Side-chain changes in a minibinder against molybdopterin-guanine dinucleotide biosynthesis protein B

Target sequence: MIPVISMVGYSNSGKTTILTKIISELKNRGYKVAVIKHHCGDFDIDHKGKDTYMHMEAGADTVMLSSPNKFALISNVEKEKSLDDLISYINDVDIIITEGYKSENKPKIEVYRESIGKGRIKCKSEELICIISDSYIDENIPYFNFENVKEITDFIVNGYIIQSITIEN

Starting binder sequence: SRRERELRAIEEFYEEMKALIEEQARRPDLTEEELYELFSYVLARFFEVLNRYPSLAKDVKKAGADLFRMLQELKQEVRARAQ

Here is the predicted structure of the unmutated complex.
């Protein structure tokens, strides 16, 4: 079973930036990584002028693009797919990291910037495995700052890739 | 009681790791690479203990929080010496 952890935090907390650095470090170590991002509302990955964009504009419900090195699938859905459904589509990776999904029962890394003034994100404390922040957080949870990319990556590798951690409860 | 024995085991883990960090901190020749190896060792022990005592994960995470803070402080000292 592929381990899944969630990175949670407000949109301007630096969550995407630190996740990108962690992914790069994992790849440098030879691990395969998948990312699932929760997006509220409509979105476009494709853009105007592309053949597949034109196919969707004409009414196609699903388009695929295939090349020797990658493929993409874009499909309209009548009902949002569950996180577990999305996980089931992924294989051949060492870890899945979600950006968001704070209410799902997964181990969580919280990204918090005190300087933004939005306070802490609401998630179950028993699911919180560490906090990444611009300031020390004295809540008896492992803490790292945004410069600790190597250490955060080690935390993930040792806790979830080479060892399984059971969520409390 | 069993809970008291398990809490004592977590305290022994904490004190053992703390003593190791303090011993290495007294070395004027400690390198960043040696410090990273120490971090890796403490981290492996942390997850071993966390997995062993899942009902006391809160206490284990508290111990880990202190240990990782000490290692981060030591990293800053080692970097300052290298500058």
């Amino acid at each position: 079973m592929i381990p899944v952890i969630s990175m949670v935090g407000y949109s301007n907390s630096g969550k995407t930036t630190i996740l990108t650095k962690i992914i790069s470090e994992l790849k440098n170590r030879g691990y395969k990584v998948a990312v699932i991002k929760h997006h509220c509302g409509d979105f476009d990955i494709d853009h105007k002028g592309k053949d597949t964009y034109m196919h969707m504009e004409a009414g196609a419900d699903t388009v695929m693009l295939s090349s020797p090195n990658k493929f993409a699938l874009i499909s309209n859905v009548e009902k949002e797919k569950s996180l577990d459904d999305l996980i089931s589509y992924i294989n051949d990776v060492d870890i899945i990291i979600t950006e968001g999904y704070k209410s799902e029962n997964k181990p969580k890394i919280e990204v918090y910037r005190e300087s933004i003034g939005k306070g802490r994100i609401k998630c179950k404390s028993e699911e919180l495995i560490c906090i990444i922040s611009d300031s020390y957080i004295d809540e008896n949870i492992p803490y790292f700052n945004f410069e600790n990319v190597k250490e955060i990556t080690d935390f993930i590798v040792n806790g979830y890739i080479i060892q399984s951690i059971t969520i409390e409860n | 009681s069993r809970r008291e024995r398990e809490l004592r085991a977590i305290e022994e883990f904490y004190e053992e790791m703390k003593a190791l960090i303090e011993e290495q901190a007294r070395r004027p020749d400690l390198t960043e690479e040696e410090l990273y190896e120490l971090f890796s060792y403490v981290l492996a022990r942390f997850f071993e203990v966390l997995n062993r005592y899942p009902s006391l994960a809160k206490d284990v995470k508290k111990a880990g929080a202190d240990l990782f803070r000490m290692l981060q402080e030591l990293k800053q000292e080692v970097r300052a010496r290298a500058q």

The site on the target, molybdopterin-guanine dinucleotide biosynthesis protein B from Bacillota, combines a helix bearing Glu151, Asp154, Phe155 and Asn158 with a loop that includes Asn140 through Phe144. The 83-residue binder lays its second helix mainly against that helix, and its third mainly against the loop. Every residue numbered above 100 here belongs to the target, and all others to the binder.

All structures and outcomes come from computation, and none has been measured at the bench. Each trial makes one change to the parent, meaning the best design so far, and is compared with it.

What happens with Phe46→Met, in the binder's second helix? The variant scores far below the parent. Phe46 rests against the target's Phe155, which methionine only grazes, and Lys61 loses its hydrogen bond to the backbone of Leu128. Despite new contacts elsewhere, a flexible chain seems a poor substitute for one aromatic ring meeting another.

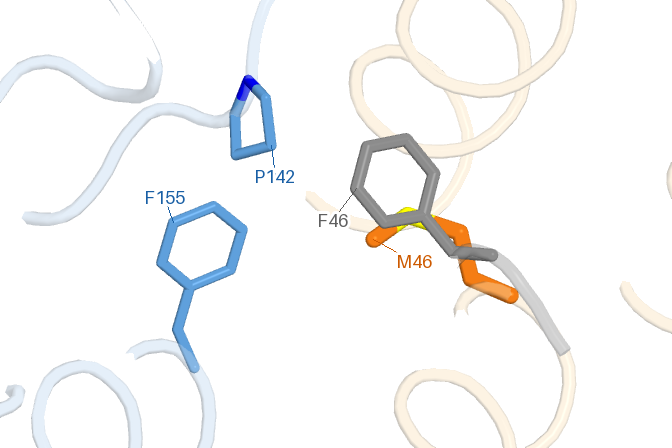
Phe46→Met is shown with the old side chain in gray, the new one in orange, and the target's Pro142 and Phe155 in blue. Each close-up shows one of several predicted models, with close polar atoms joined by dashes; some don't hold up in repeat predictions, and the text doesn't count them.

How does Leu50→Lys fare, one turn along the same helix? It is predicted to be very harmful. Neither side chain keeps a lasting contact with the target, so the interface offers little explanation. Possibly leucine supports the binder's own hydrophobic packing, where a charge would be costly.

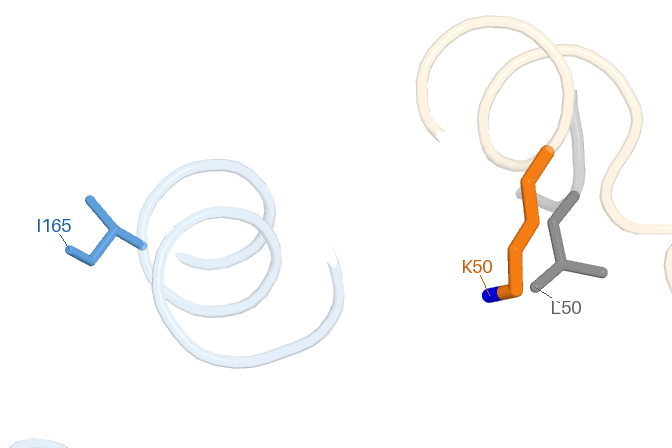
Leu50→Lys is shown with the target's Ile165.

What does Leu43→Glu do in the middle of the second helix? It underperforms badly in silico. Leucine lies against the target's Asp154, Phe155 and Asn158, whereas the glutamate variant cannot be placed reliably. Repulsion between the new carboxylate and the acidic Asp154 is a plausible cause.

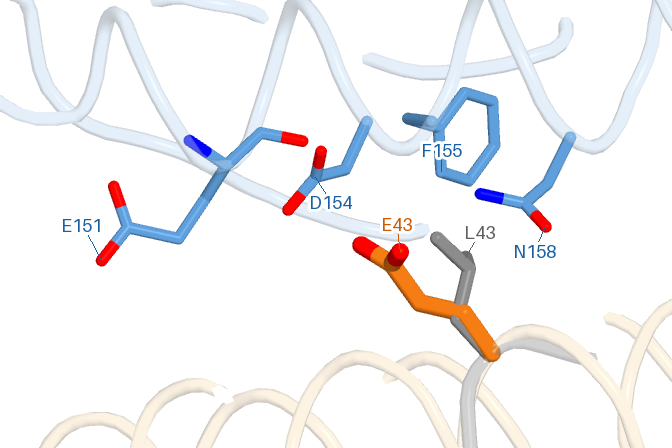
Leu43→Glu is laid onto the parent's pose beside the target's Glu151, Asp154, Phe155 and Asn158.

Where does Glu48→His, also in the second helix, leave the design? It scores far below the parent. Glu48 only brushes the target's Gln163, yet with histidine no dependable arrangement of the complex emerges. So slight a contact does not account for so large a drop.

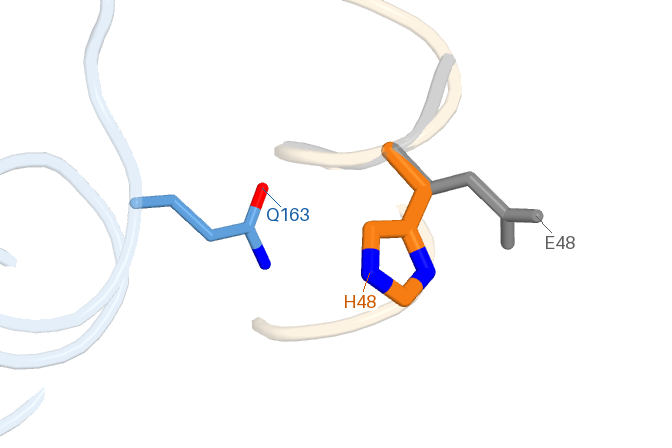
Glu48→His is overlaid on the parent's pose near the target's Gln163.

What follows from Phe46→Asn? The change is predicted to be strongly harmful. The ring that meets the target's Phe155 is gone, and the binder's placement becomes uncertain. Asparagine is small and polar, and together with the methionine result this suggests that the position needs a broad aromatic surface.

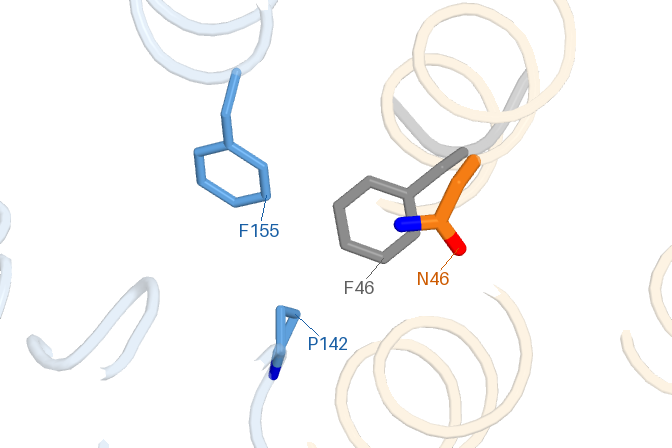
Phe46→Asn is superimposed on the parent's pose with the target's Pro142 and Phe155.

How does the third helix respond to Ala65→Leu? This variant underperforms by a wide margin in silico. Alanine nestles against Asn140, Ile141 and Pro142 in the target's loop, while leucine leaves the binding geometry unresolved. There is probably room for a methyl group here and little more.

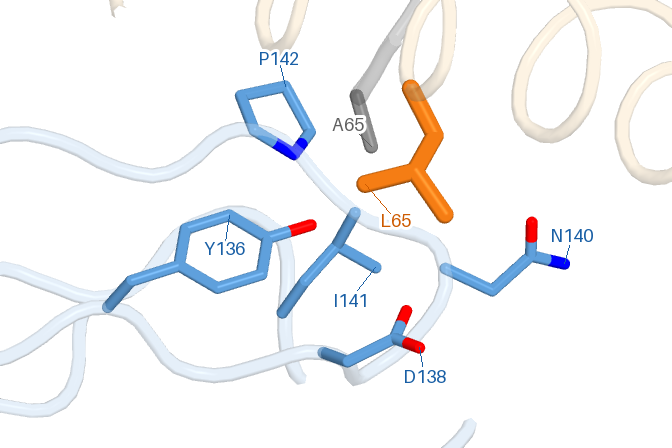
Ala65→Leu appears with the target's Tyr136, Asp138, Asn140, Ile141 and Pro142.

What comes of Leu35→Tyr, early in the second helix? It scores above the parent. Leucine has no consistent partner on the target, but tyrosine hydrogen-bonds to Glu151, its length and hydroxyl apparently suiting that carboxylate. Tyr36 shifts from Asp154 to Glu151, Ser40 bonds to Asp154, and Lys61 bonds to the backbone of Glu126, although Ala65 loses touch with Pro142. Tyr35 is carried forward in the new parent.

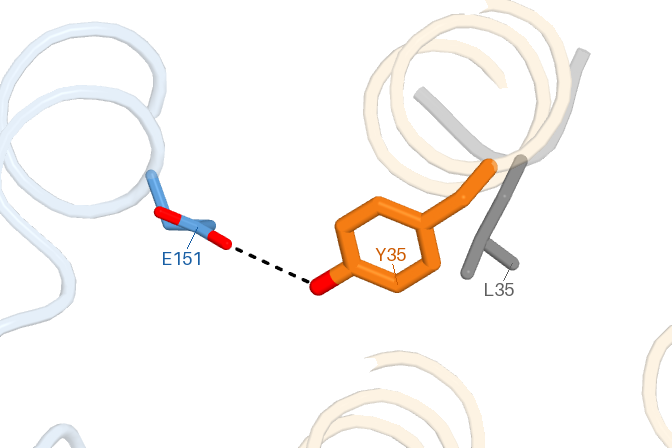
Leu35→Tyr is shown beside the target's Glu151.

What is the effect of Gly64→Ile in the third helix? It is predicted to be highly harmful. Glycine scarcely reaches the target's Pro142, whereas isoleucine presses against it. Phe68 and Asn51 gain contacts, but Tyr35 loses its bond to Glu151, Phe39 leaves Asp154 and Phe46 leaves Phe155. The added bulk may act as a wedge, making a local contact at the second helix's expense.

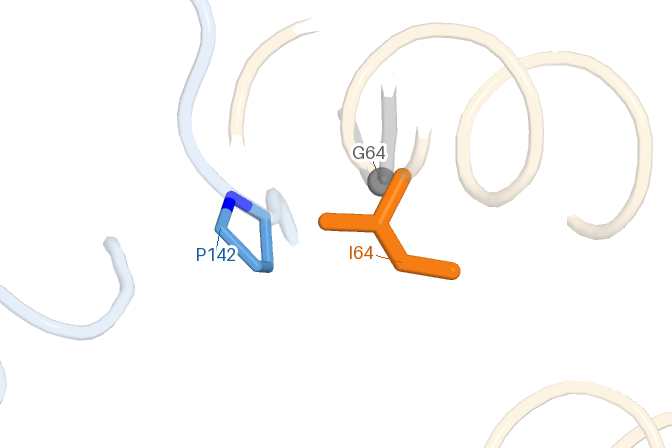
Gly64→Ile is shown next to the target's Pro142.

How does Arg79→Met compare, near the end of the third helix? It scores about level with the parent, which is retained. Arginine forms a salt bridge with the target's Glu147, and methionine holds no contact in its place. That peripheral charge pair appears to add little, perhaps because water competes for both partners.

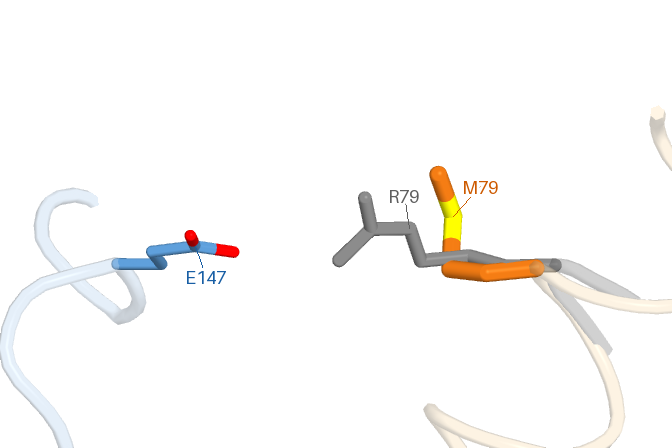
Arg79→Met appears with the target's Glu147.

And Asp59→Glu, near the start of that helix? It is predicted to be harmless but no gain, so Asp59 stays. Neither residue engages the target consistently, and the negative charge is preserved.

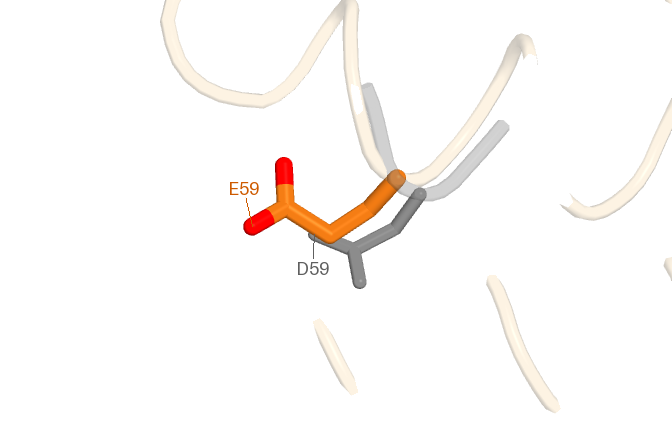
Asp59→Glu is shown with no target residue near enough to draw.

What does Asn51→Met bring, late in the second helix? It underperforms the parent in silico. Asparagine skims the target's Ser164 and Ile165, while methionine settles against Gln163 and Ile165. Meanwhile Lys61 loses its hydrogen bond to the Glu126 backbone, a cost that may outweigh the added packing.

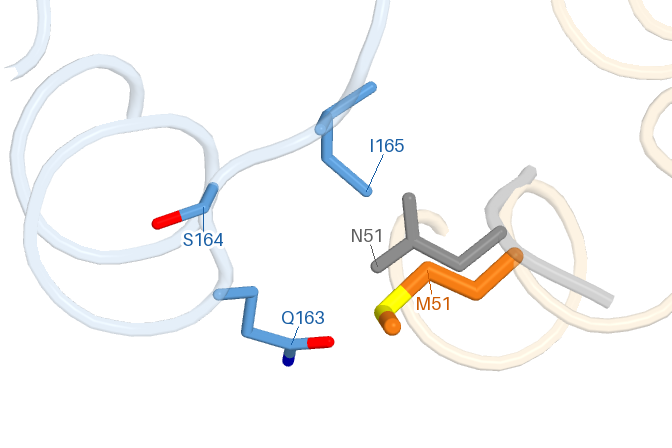
Asn51→Met is shown with the target's Gln163, Ser164 and Ile165.

How does Phe68→Tyr turn out in the third helix? The design scores far below the parent. Phenylalanine sits against the target's Pro142, and with tyrosine the prediction gives no trustworthy complex. The only addition is a hydroxyl, which may crowd this nonpolar spot or be buried without a hydrogen-bonding partner.

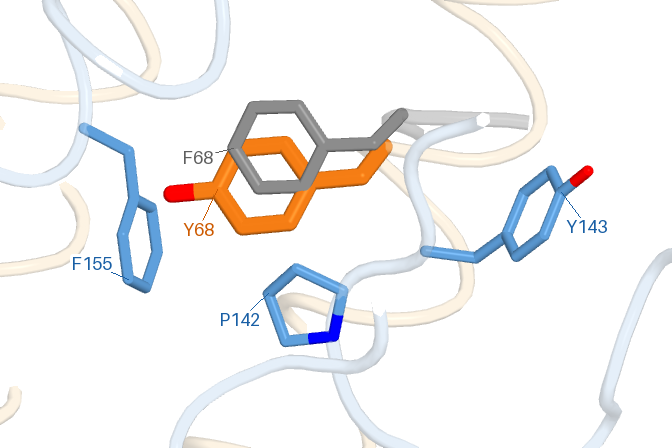
Phe68→Tyr appears with the target's Pro142, Tyr143 and Phe155.

What about Lys62→Thr, on the same helix? It is predicted to be harmful. Both residues lie against the target's Asn140. The distant salt bridge from Arg79 to Glu147 disappears, but Arg79→Met removes that without penalty, so the contacts leave the result unexplained. Threonine's lower preference for helices may contribute.

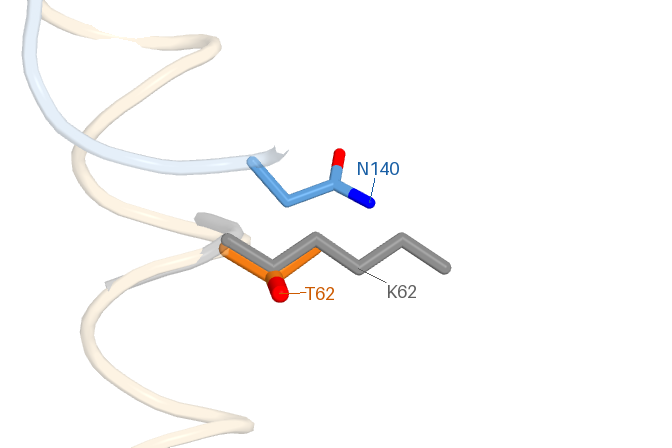
Lys62→Thr is shown beside the target's Asn140.

What results from Leu43→Ala in the second helix? It outperforms the parent in silico. Leucine touches the target's Asp154, Phe155 and Asn158, and alanine keeps only Asn158. However, Ser40 gains a hydrogen bond to Asn158, Tyr35 now leans on Glu151, and Phe68 reaches Phe144. A small, neutral side chain may let its neighbors seat better without the charge that glutamate brings. Ala43 joins Tyr35 in the parent.

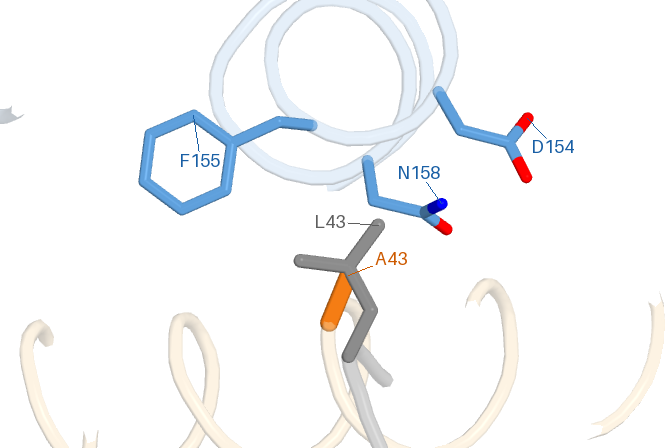
Leu43→Ala is shown with the target's Asp154, Phe155 and Asn158.

How does Glu48→Met fare in this parent? It scores far lower. Glutamate has no persistent target contact here, and methionine comes only just within reach of Ser164 and Glu168, so the contacts give no clear reason. Since histidine also does poorly, the negative charge may matter, perhaps within the binder itself.

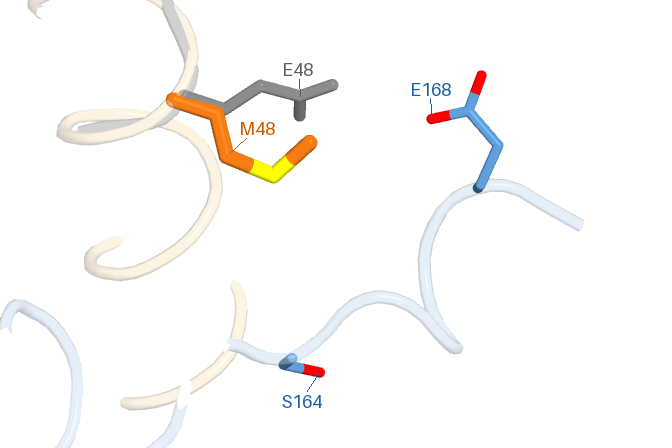
Glu48→Met is shown near the target's Ser164 and Glu168, with the parent laid onto the variant's pose.

What happens with Phe47→Gly in the second helix? The variant underperforms severely in silico. Phenylalanine spans the target's Ile129, Phe155, Asn158, Gly159 and Tyr160, whereas glycine makes only a glancing contact with Gly159. Hydrogen bonds from Ser40 to Asn158 and from Gln72 to the Tyr143 backbone also vanish. Removing the ring probably uncovers a largely hydrophobic patch, and glycine may loosen the helix too.

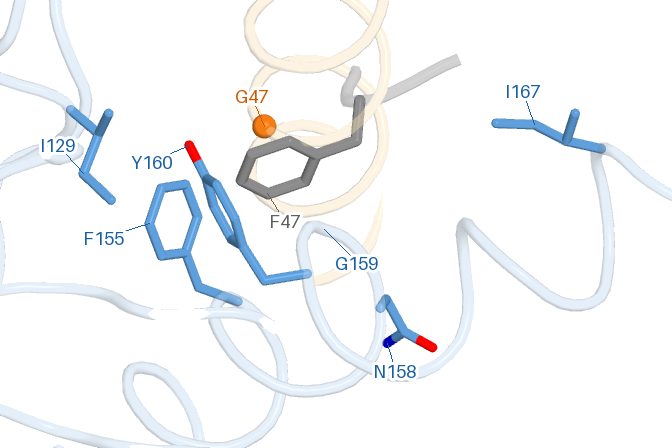
Phe47→Gly appears with the target's Ile129, Phe155, Asn158, Gly159, Tyr160 and Ile167.

The best design overall carries Leu35→Tyr and Leu43→Ala. It scores far above the starting binder, and its interface is predicted with confidence.

Final binder sequence: SRRERELRAIEEFYEEMKALIEEQARRPDLTEEEYYELFSYVAARFFEVLNRYPSLAKDVKKAGADLFRMLQELKQEVRARAQ

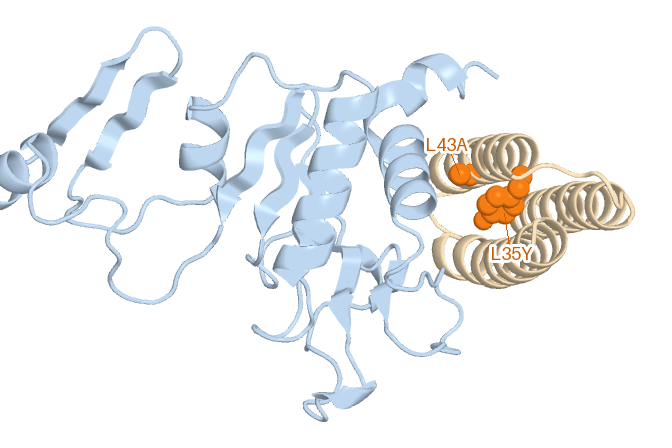
The whole final complex is shown with the target in pale blue, the binder in pale orange, and the changed side chains, Tyr35 and Ala43, as orange spheres.

Against this target, the predictions favor an aromatic center, with the binder's Phe46, Phe47 and Phe68 gathered around the target's Phe155 and Phe68 also covering Pro142 and Phe144. They favor small, neutral alanine at position 43, small residues at 64 and 65 facing the target's loop, and a tyrosine at 35 that can hydrogen-bond to Glu151. The modelled interface also includes packing by Tyr36, Phe39 and Arg69, hydrogen bonds from Ser40, Lys61 and Gln72, and a salt bridge from Lys75 to Glu151, though no trial changes those binder residues.

The predictions disfavor removing the rings at 46 or 47, adding a hydroxyl at 68, adding bulk at 64 or 65, and placing an acid at 43 beside Asp154. They also prefer Glu48, Leu50, Asn51 and Lys62 to the replacements tried, even though these residues touch the target little or not at all, while positions 59 and 79 tolerate the changes made there.